# Substitutions in a nanobody against RusA

The target was the Holliday junction resolvase RusA from Clostridiaceae: MGPEGHIQTILTPNGKIEDELRITIPDIPPSNNKYMGRGSTYTQAFQYQAEKKKWQSVIGWLVREQKWAQNPLKKAVVEITYFFKDKRRRDPDNYSGKFILDSLVRAGVLQDDSFGNIELILKGNYDKKNPRTEVRVRKNE

The starting nanobody, numbered sequentially rather than by an antibody scheme, was: EVQLVESGGGLVQAGGSLRLSCVASGITVSNRFMAWYRQPPGNERDWVATIFDEYTWYADSVKGRFTVSRDNAKNTLYLQMNSLEPEDTATYYCWDNRNDIWGQGTLVTVSS

Predicted starting complex, target first:
Amino acid sequence: MGPEGHIQTILTPNGKIEDELRITIPDIPPSNNKYMGRGSTYTQAFQYQAEKKKWQSVIGWLVREQKWAQNPLKKAVVEITYFFKDKRRRDPDNYSGKFILDSLVRAGVLQDDSFGNIELILKGNYDKKNPRTEVRVRKNE
Amino acid sequence: EVQLVESGGGLVQAGGSLRLSCVASGITVSNRFMAWYRQPPGNERDWVATIFDEYTWYADSVKGRFTVSRDNAKNTLYLQMNSLEPEDTATYYCWDNRNDIWGQGTLVTVSS
Repeated sequence: MGPEGHIQTILTPNGKIEDELRITIPDIPPSNNKYMGRGSTYTQAFQYQAEKKKWQSVIGWLVREQKWAQNPLKKAVVEITYFFKDKRRRDPDNYSGKFILDSLVRAGVLQDDSFGNIELILKGNYDKKNPRTEVRVRKNE
Repeated sequence: EVQLVESGGGLVQAGGSLRLSCVASGITVSNRFMAWYRQPPGNERDWVATIFDEYTWYADSVKGRFTVSRDNAKNTLYLQMNSLEPEDTATYYCWDNRNDIWGQGTLVTVSS
């Protein structure tokens, strides 16, 4: 159990709990609304691509540290839990996990992120001192 | 064997600055998730800052005052702490994500 709840370095690194991937990121993707509002689309496009690159880099590295040795999962359950730093209202459809799911596909954890491939579970919690995103991926039968 | 050794703690007046160092051996500090935590007296260990590649993250309580950085040539992680407040008094720990390894800690005391 790491100090941030990041990576499980304990008894079951990656493959011990039957192909469950667990990663923790000390960040939360911005609301989907951030890139869909009116205003400068040029600035929003650069910000969108920078955020995308960050999540790809972070998730790619964390997957590699887990030594994920399996073929990309054809059927998976993906659970994303956000720990927000405050209790402001957030709607789950604004935190759909697009950057996370795309990054999991790019990193070779998922074959694709369509309804035919995944069941997606989104959860919202509160942790003022340690805001973060926890992602769990397991094979679905 | 992976080791992390923190240093640079001490007594400082409020408003002052300190720079903490975490020297690593057995791993390189480059391109890896590393973090600073702190444990105030009688309290649990709190997250302070994380660094990975070009990206940094900070707890709200330290944002704008603290800066995490690294020097790959010296294999050292730094925490520059500015505008220190009495609430920053704690033992500060360096943490390596991959090996789940902690340093021994370095005490920072901020007097008013």

Nothing was measured in the lab: every structure and outcome here was a computational prediction.

## 1. Positions 35 and 57

We began with A to T at position 35 and W to D at position 57. This variant seemed, by prediction, to bind far less strongly than its parent, the starting nanobody, and had no reliable pose. A35 had made no steady contact, but W57 in CDR2 had covered the target's P26, D27 and V58 and hydrogen-bonded to D27. Aspartate probably sacrificed that packing while bringing like charges together.

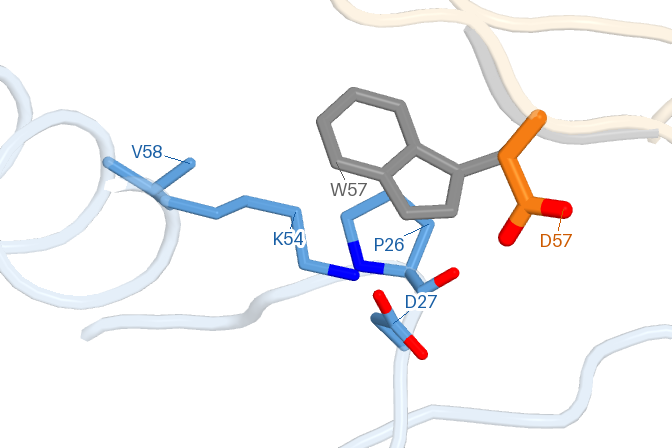
W to D at position 57 on the parent's pose, near target P26, D27 and V58, with the old side chain gray, the new orange and target residues blue. Each close-up shows one of several predicted models, with close polar atoms joined by dashes; the discussion ignores those that don't recur across predictions.

## 2. Positions 33 and 53

Next came F to Y at position 33 and D to L at position 53. This sequence was predicted to bind more tightly and became the parent. In a shifted pose, CDR1's Y33 kept only the target's P26, giving up V58, W61 and L62. Meanwhile, CDR2's L53 lay against target S57, V58 and W61, where aspartate had made no steady contact. Leucine plausibly suited this largely nonpolar helix face, though either substitution could have helped.

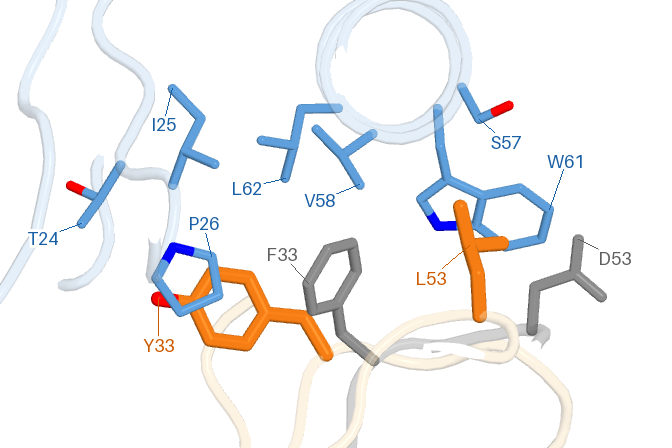
F to Y at position 33 and D to L at position 53, with target P26, S57, V58, W61 and L62.

## 3. Positions 55 and 98

With Y to R at position 55 and R to K at position 98, predicted affinity came out far behind the parent's. No dependable pose emerged. Y55 in CDR2 had rested on the target's K54 and V58, and R98 in CDR3 had formed a salt bridge with its E65. Lysine preserved that charge, so arginine beside the target's K54 was the likelier problem.

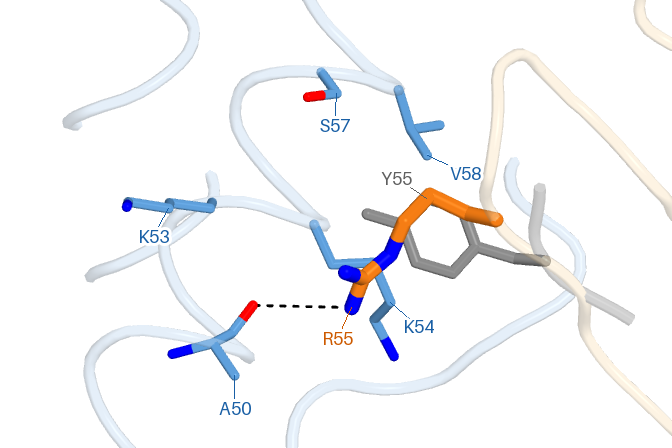
Y to R at position 55, near target K53, K54 and V58.

## 4. Positions 33 and 97

We then had Y to F at position 33 and N to R at position 97. In the model, this variant appeared to bind less strongly than the parent. The pose moved, and F33 traded the target's P26 for V58, W61 and L62. Where N97 had grazed target L62, arginine formed a salt bridge with E65. Those gains did not explain the decline, although the binder's N31 lost its packing on target W61.

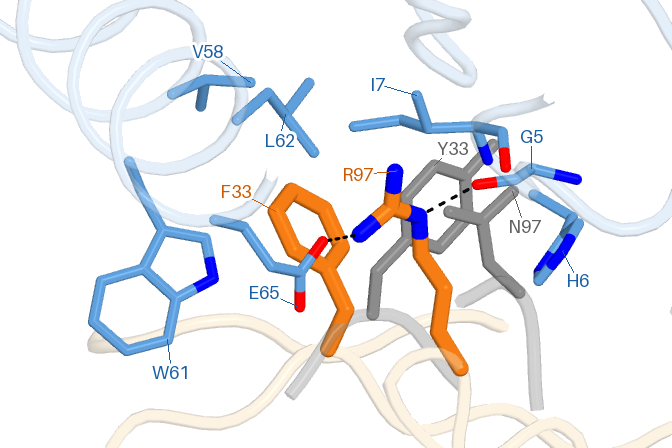
N to R at position 97 and Y to F at position 33, with target V58, W61, L62 and E65.

## 5. Positions 55 and 100

The design carrying Y to H at position 55 and D to M at position 100 was computed to bind more loosely. As the pose shifted, histidine kept the target's K54 but lost V58, perhaps because its ring was smaller and more polar. In CDR3, M100 only brushed target M1, where aspartate had no steady partner. The binder's W95 gained packing on target P3, apparently without compensating.

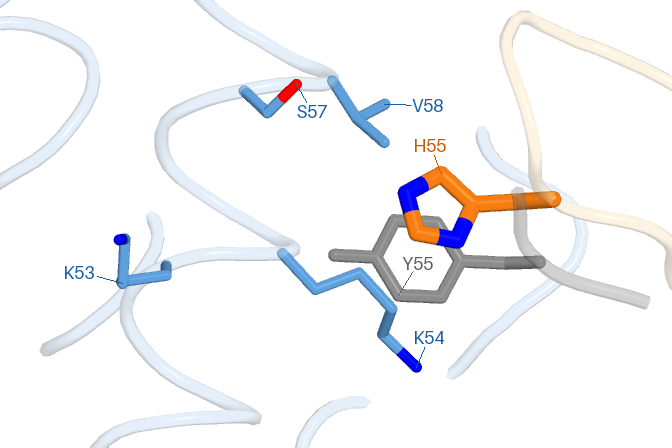
Y to H at position 55, beside target K54 and V58.

## 6. Positions 31 and 98

For N to D at position 31 and R to F at position 98, modelled affinity fell behind the parent's. The pose changed, but CDR1's D31 still lay against the target's W61. F98 touched target L11 and E65, without arginine's salt bridge to E65 or its like-charge encounter with K67. Losing the bridge, or placing a charge against W61, might have been costly.

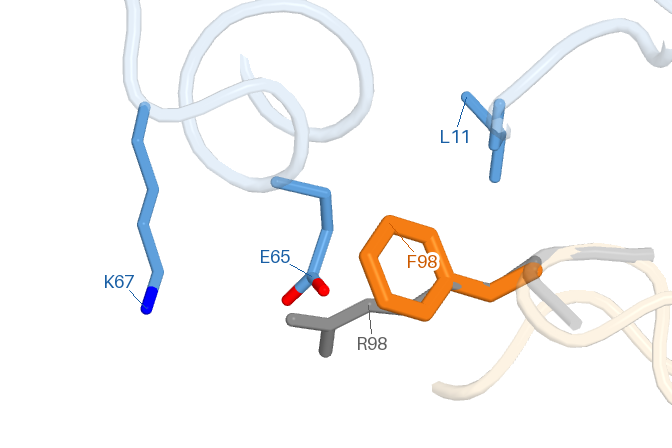
R to F at position 98, with target L11, E65 and K67.

## 7. Positions 31 and 33

Here the substitutions were N to S at position 31 and Y to F at position 33. The prediction suggested weaker binding than the parent's. The shorter serine scarcely reached the target's W61, while F33 kept P26 and added V58 and L62. In the altered pose, however, the binder's F52 lost target L62, and L53 lost S57 and W61. Local gains seemed to come at CDR2's expense.

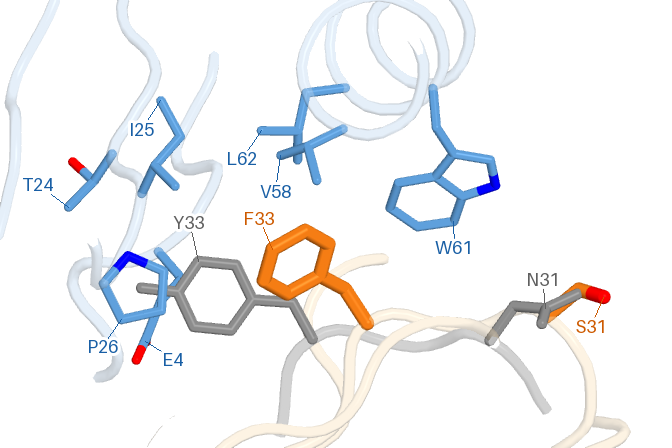
Y to F at position 33 and N to S at position 31, with target P26, V58, W61 and L62.

## 8. Positions 50 and 52

The sequence with T to P at position 50 and F to R at position 52 was expected to bind much more loosely. The model could not place it with confidence. In CDR2, T50 had touched the target's P26, and F52 had covered V58, W61 and L62. Proline could have distorted the binder's strand, while arginine brought charge to a hydrophobic patch.

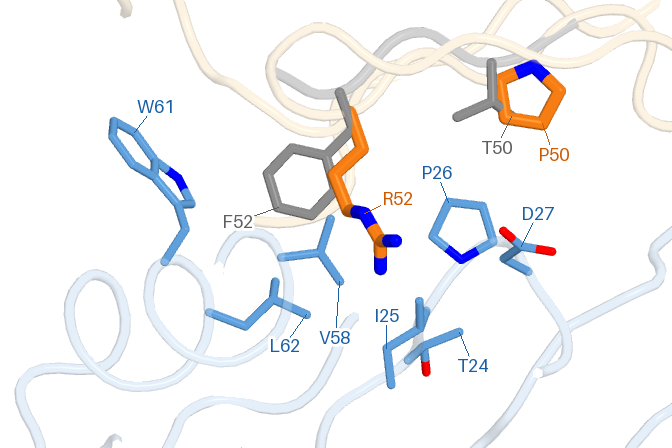
F to R at position 52 and T to P at position 50 on the parent's pose, near target P26, V58, W61 and L62.

## 9. Positions 33 and 53

Pairing Y to F at position 33 with L to G at position 53 left predicted affinity far behind, with no trustworthy pose. Y33 had contacted the target's P26, and L53 its S57, V58 and W61. Designs 4 and 7 also restored F33 but declined less, suggesting that glycine added harm by removing leucine's packing or loosening the loop.

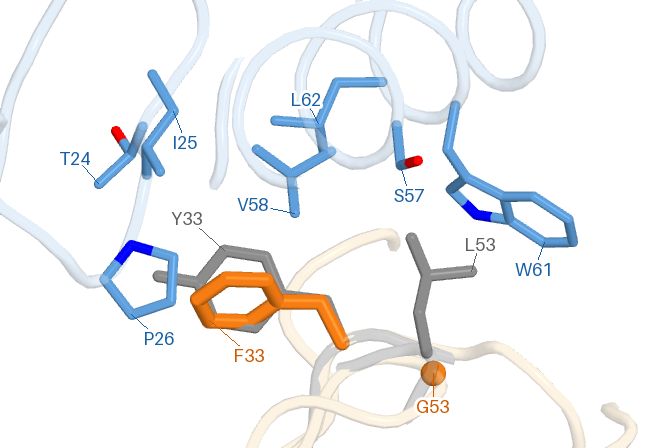
Y to F at position 33 and L to G at position 53 on the parent's pose, near target P26, S57, V58 and W61.

## 10. Positions 97 and 98

Then came N to Y at position 97 and R to P at position 98. This variant appeared in the model to bind more strongly, and it became the parent. The pose shifted, and Y97 went beyond asparagine's glancing contact to pack against the target's T24 and L62 and hydrogen-bond to the T24 backbone. P98 lay against target W61 and E65, perhaps also stiffening CDR3. The salt bridge to E65 was therefore dispensable in this combination.

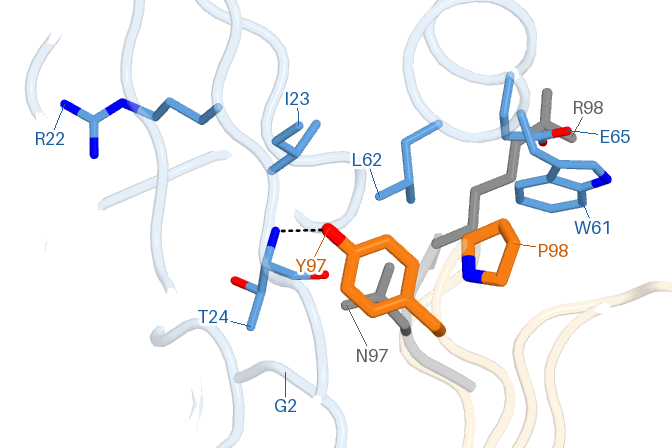
N to Y at position 97 and R to P at position 98, with target T24, W61, L62 and E65.

## 11. Positions 31 and 100

With N to F at position 31 and D to I at position 100, the sequence was predicted to bind far more loosely than the new parent. Phenylalanine, like asparagine in this parent, only skimmed the target's W61. D100 had now been touching target H6, and isoleucine lost that contact. Added hydrophobicity bought no packing, but these small changes hardly explained so large a drop.

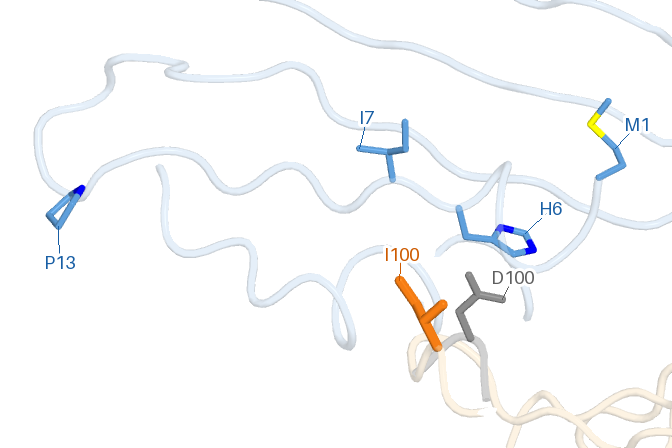
D to I at position 100, near target M1 and H6.

## 12. Positions 33 and 99

After Y to G at position 33 and N to V at position 99, computed affinity trailed the parent's by a wide margin. In this parent, Y33 had hydrogen-bonded to the target's T24 backbone and packed against P26 and L62. Glycine merely grazed W61, and neither residue at position 99 made steady contact. The pose moved, pulling the binder's L53 and Y55 off target V58 and breaking Y97's hydrogen bond. Removing the side chain at position 33 probably unsettled its neighbors.

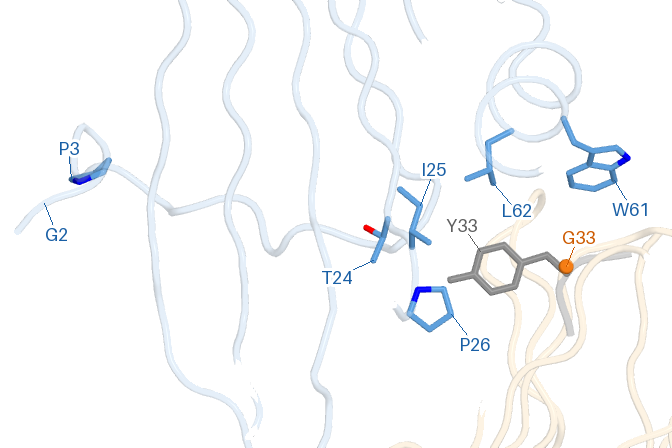
Y to G at position 33, with target T24, P26, W61 and L62.

## 13. Positions 57 and 98

The variant with W to K at position 57 and P to F at position 98 seemed, by prediction, to bind much less strongly. It had no convincing pose. W57 had packed against and hydrogen-bonded to the target's P26 and D27, while P98 had met W61 and E65. Lysine could in principle pair with D27, but probably could not replace tryptophan's broad ring. Losing proline may also have mattered.

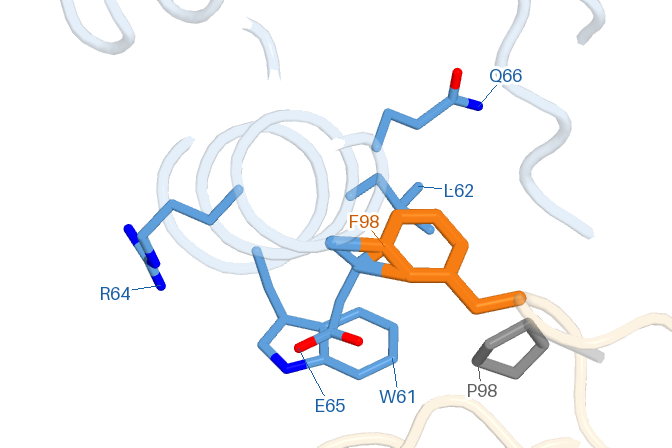
P to F at position 98, near target W61 and E65.

## 14. Positions 50 and 55

Combining T to S at position 50 with Y to T at position 55 gave much looser predicted binding and no reliable placement. Both side chains shrank. Serine lacked a methyl group that may have helped T50 meet the target's P26, and threonine was probably too short to span target K54 and V58 as Y55 had.

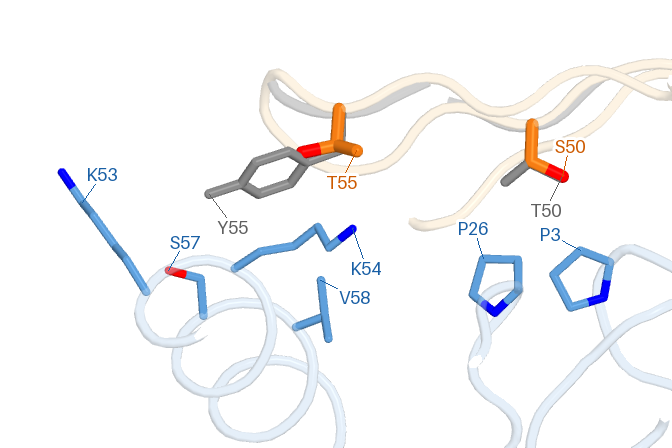
Y to T at position 55 and T to S at position 50 on the parent's pose, near target P26, K54 and V58.

## 15. Positions 52 and 97

With F to L at position 52 and Y to M at position 97, predicted affinity came out ahead, making this the parent. L52 kept the target's V58 and W61 but released L62. M97 exchanged tyrosine's contacts with target T24 and L62 for W61. In the shifted pose, the binder's N31 gained a backbone hydrogen bond to target W61, W47 reached P26 and W57 reached V58, though some other packing was lost. The slimmer side chains may together have allowed a better fit.

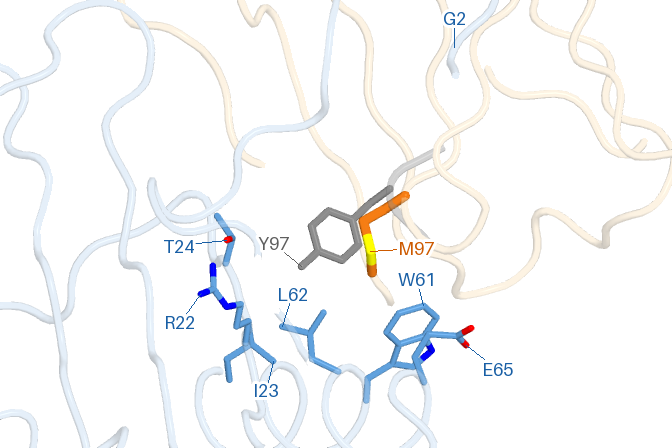
Y to M at position 97, with target T24, W61 and L62.

## 16. Positions 33 and 97

For Y to L at position 33 and M to V at position 97, the model suggested binding about as strong as the parent's, which was retained. L33 kept the target's W61 but lost L62 and the hydrogen bond to T24. V97 lost methionine's contact with W61, while the binder's P98 picked one up. Neither tyrosine's bond nor methionine's reach appeared essential here.

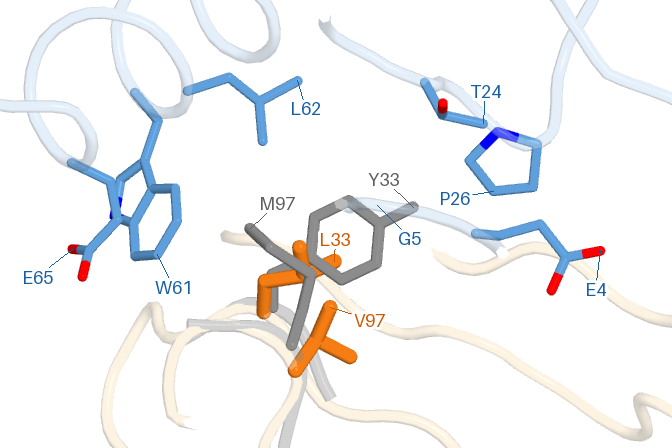
Y to L at position 33 and M to V at position 97, with target T24, W61 and L62.

## 17. Positions 33 and 52

The sequence with Y to H at position 33 and L to Q at position 52 was modelled as binding far more loosely. In a changed pose, H33 kept the target's L62, lost T24 and W61, and made a backbone hydrogen bond with E65. Q52 kept target V58 and W61, added L62 and hydrogen-bonded to the V58 backbone, while the binder's M97 left W61. The new bonds probably did not repay the cost of burying polar groups.

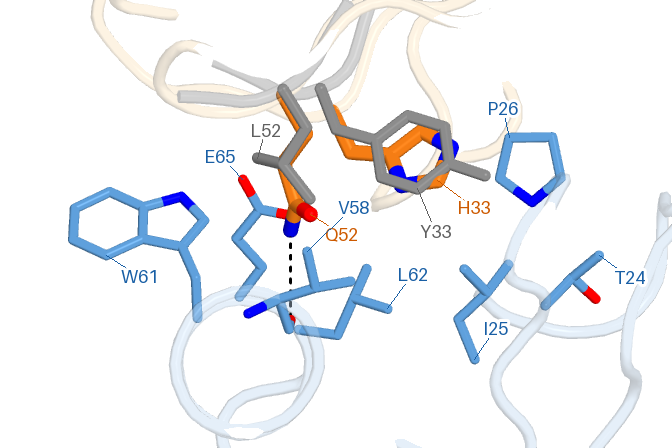
Y to H at position 33 and L to Q at position 52, with target T24, V58, W61, L62 and E65.

Design 15 was thus the best overall, with a confidently modelled interface and far stronger predicted binding than the start. It carried the substitutions Y33, L52, L53, M97 and P98: EVQLVESGGGLVQAGGSLRLSCVASGITVSNRYMAWYRQPPGNERDWVATILLEYTWYADSVKGRFTVSRDNAKNTLYLQMNSLEPEDTATYYCWDMPNDIWGQGTLVTVSS

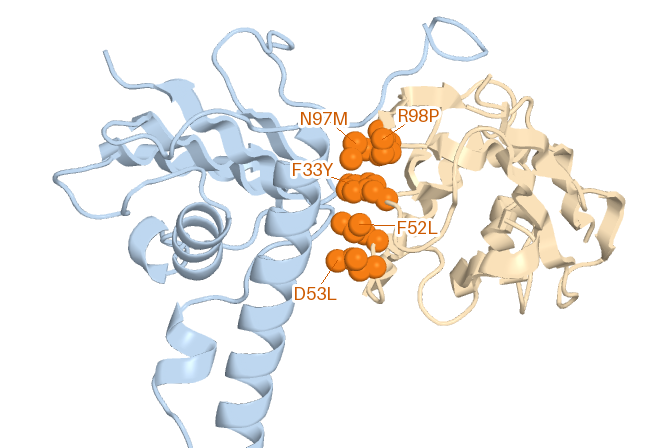
The whole complex, with the target pale blue, the binder pale orange and side chains differing from the start as orange spheres.

What did this target want? Substitutions always came in pairs, so individual preferences remained inferences. The predictions favored nonpolar coverage of the target's V58, W61 and L62, using leucines at binder positions 52 and 53, tyrosine or leucine at 33, and methionine and proline at 97 and 98, with valine tolerated at 97 alongside L33.

They also favored keeping the binder's W57 and T50 against the target's P26 loop, Y55 across target K54 and V58, and N31 beside target W61. The framework's D46 and D60 formed salt bridges with target K129 and K85, although neither was varied.

The predictions disfavored designs with glycine at binder position 33 or 53, polar residues at 52, charges at 55 or 57, or smaller side chains at 50 and 55. An extra salt bridge or hydrogen bond did not ensure improvement, and the favored designs seemed to depend more on how the hydrophobic side chains fitted together.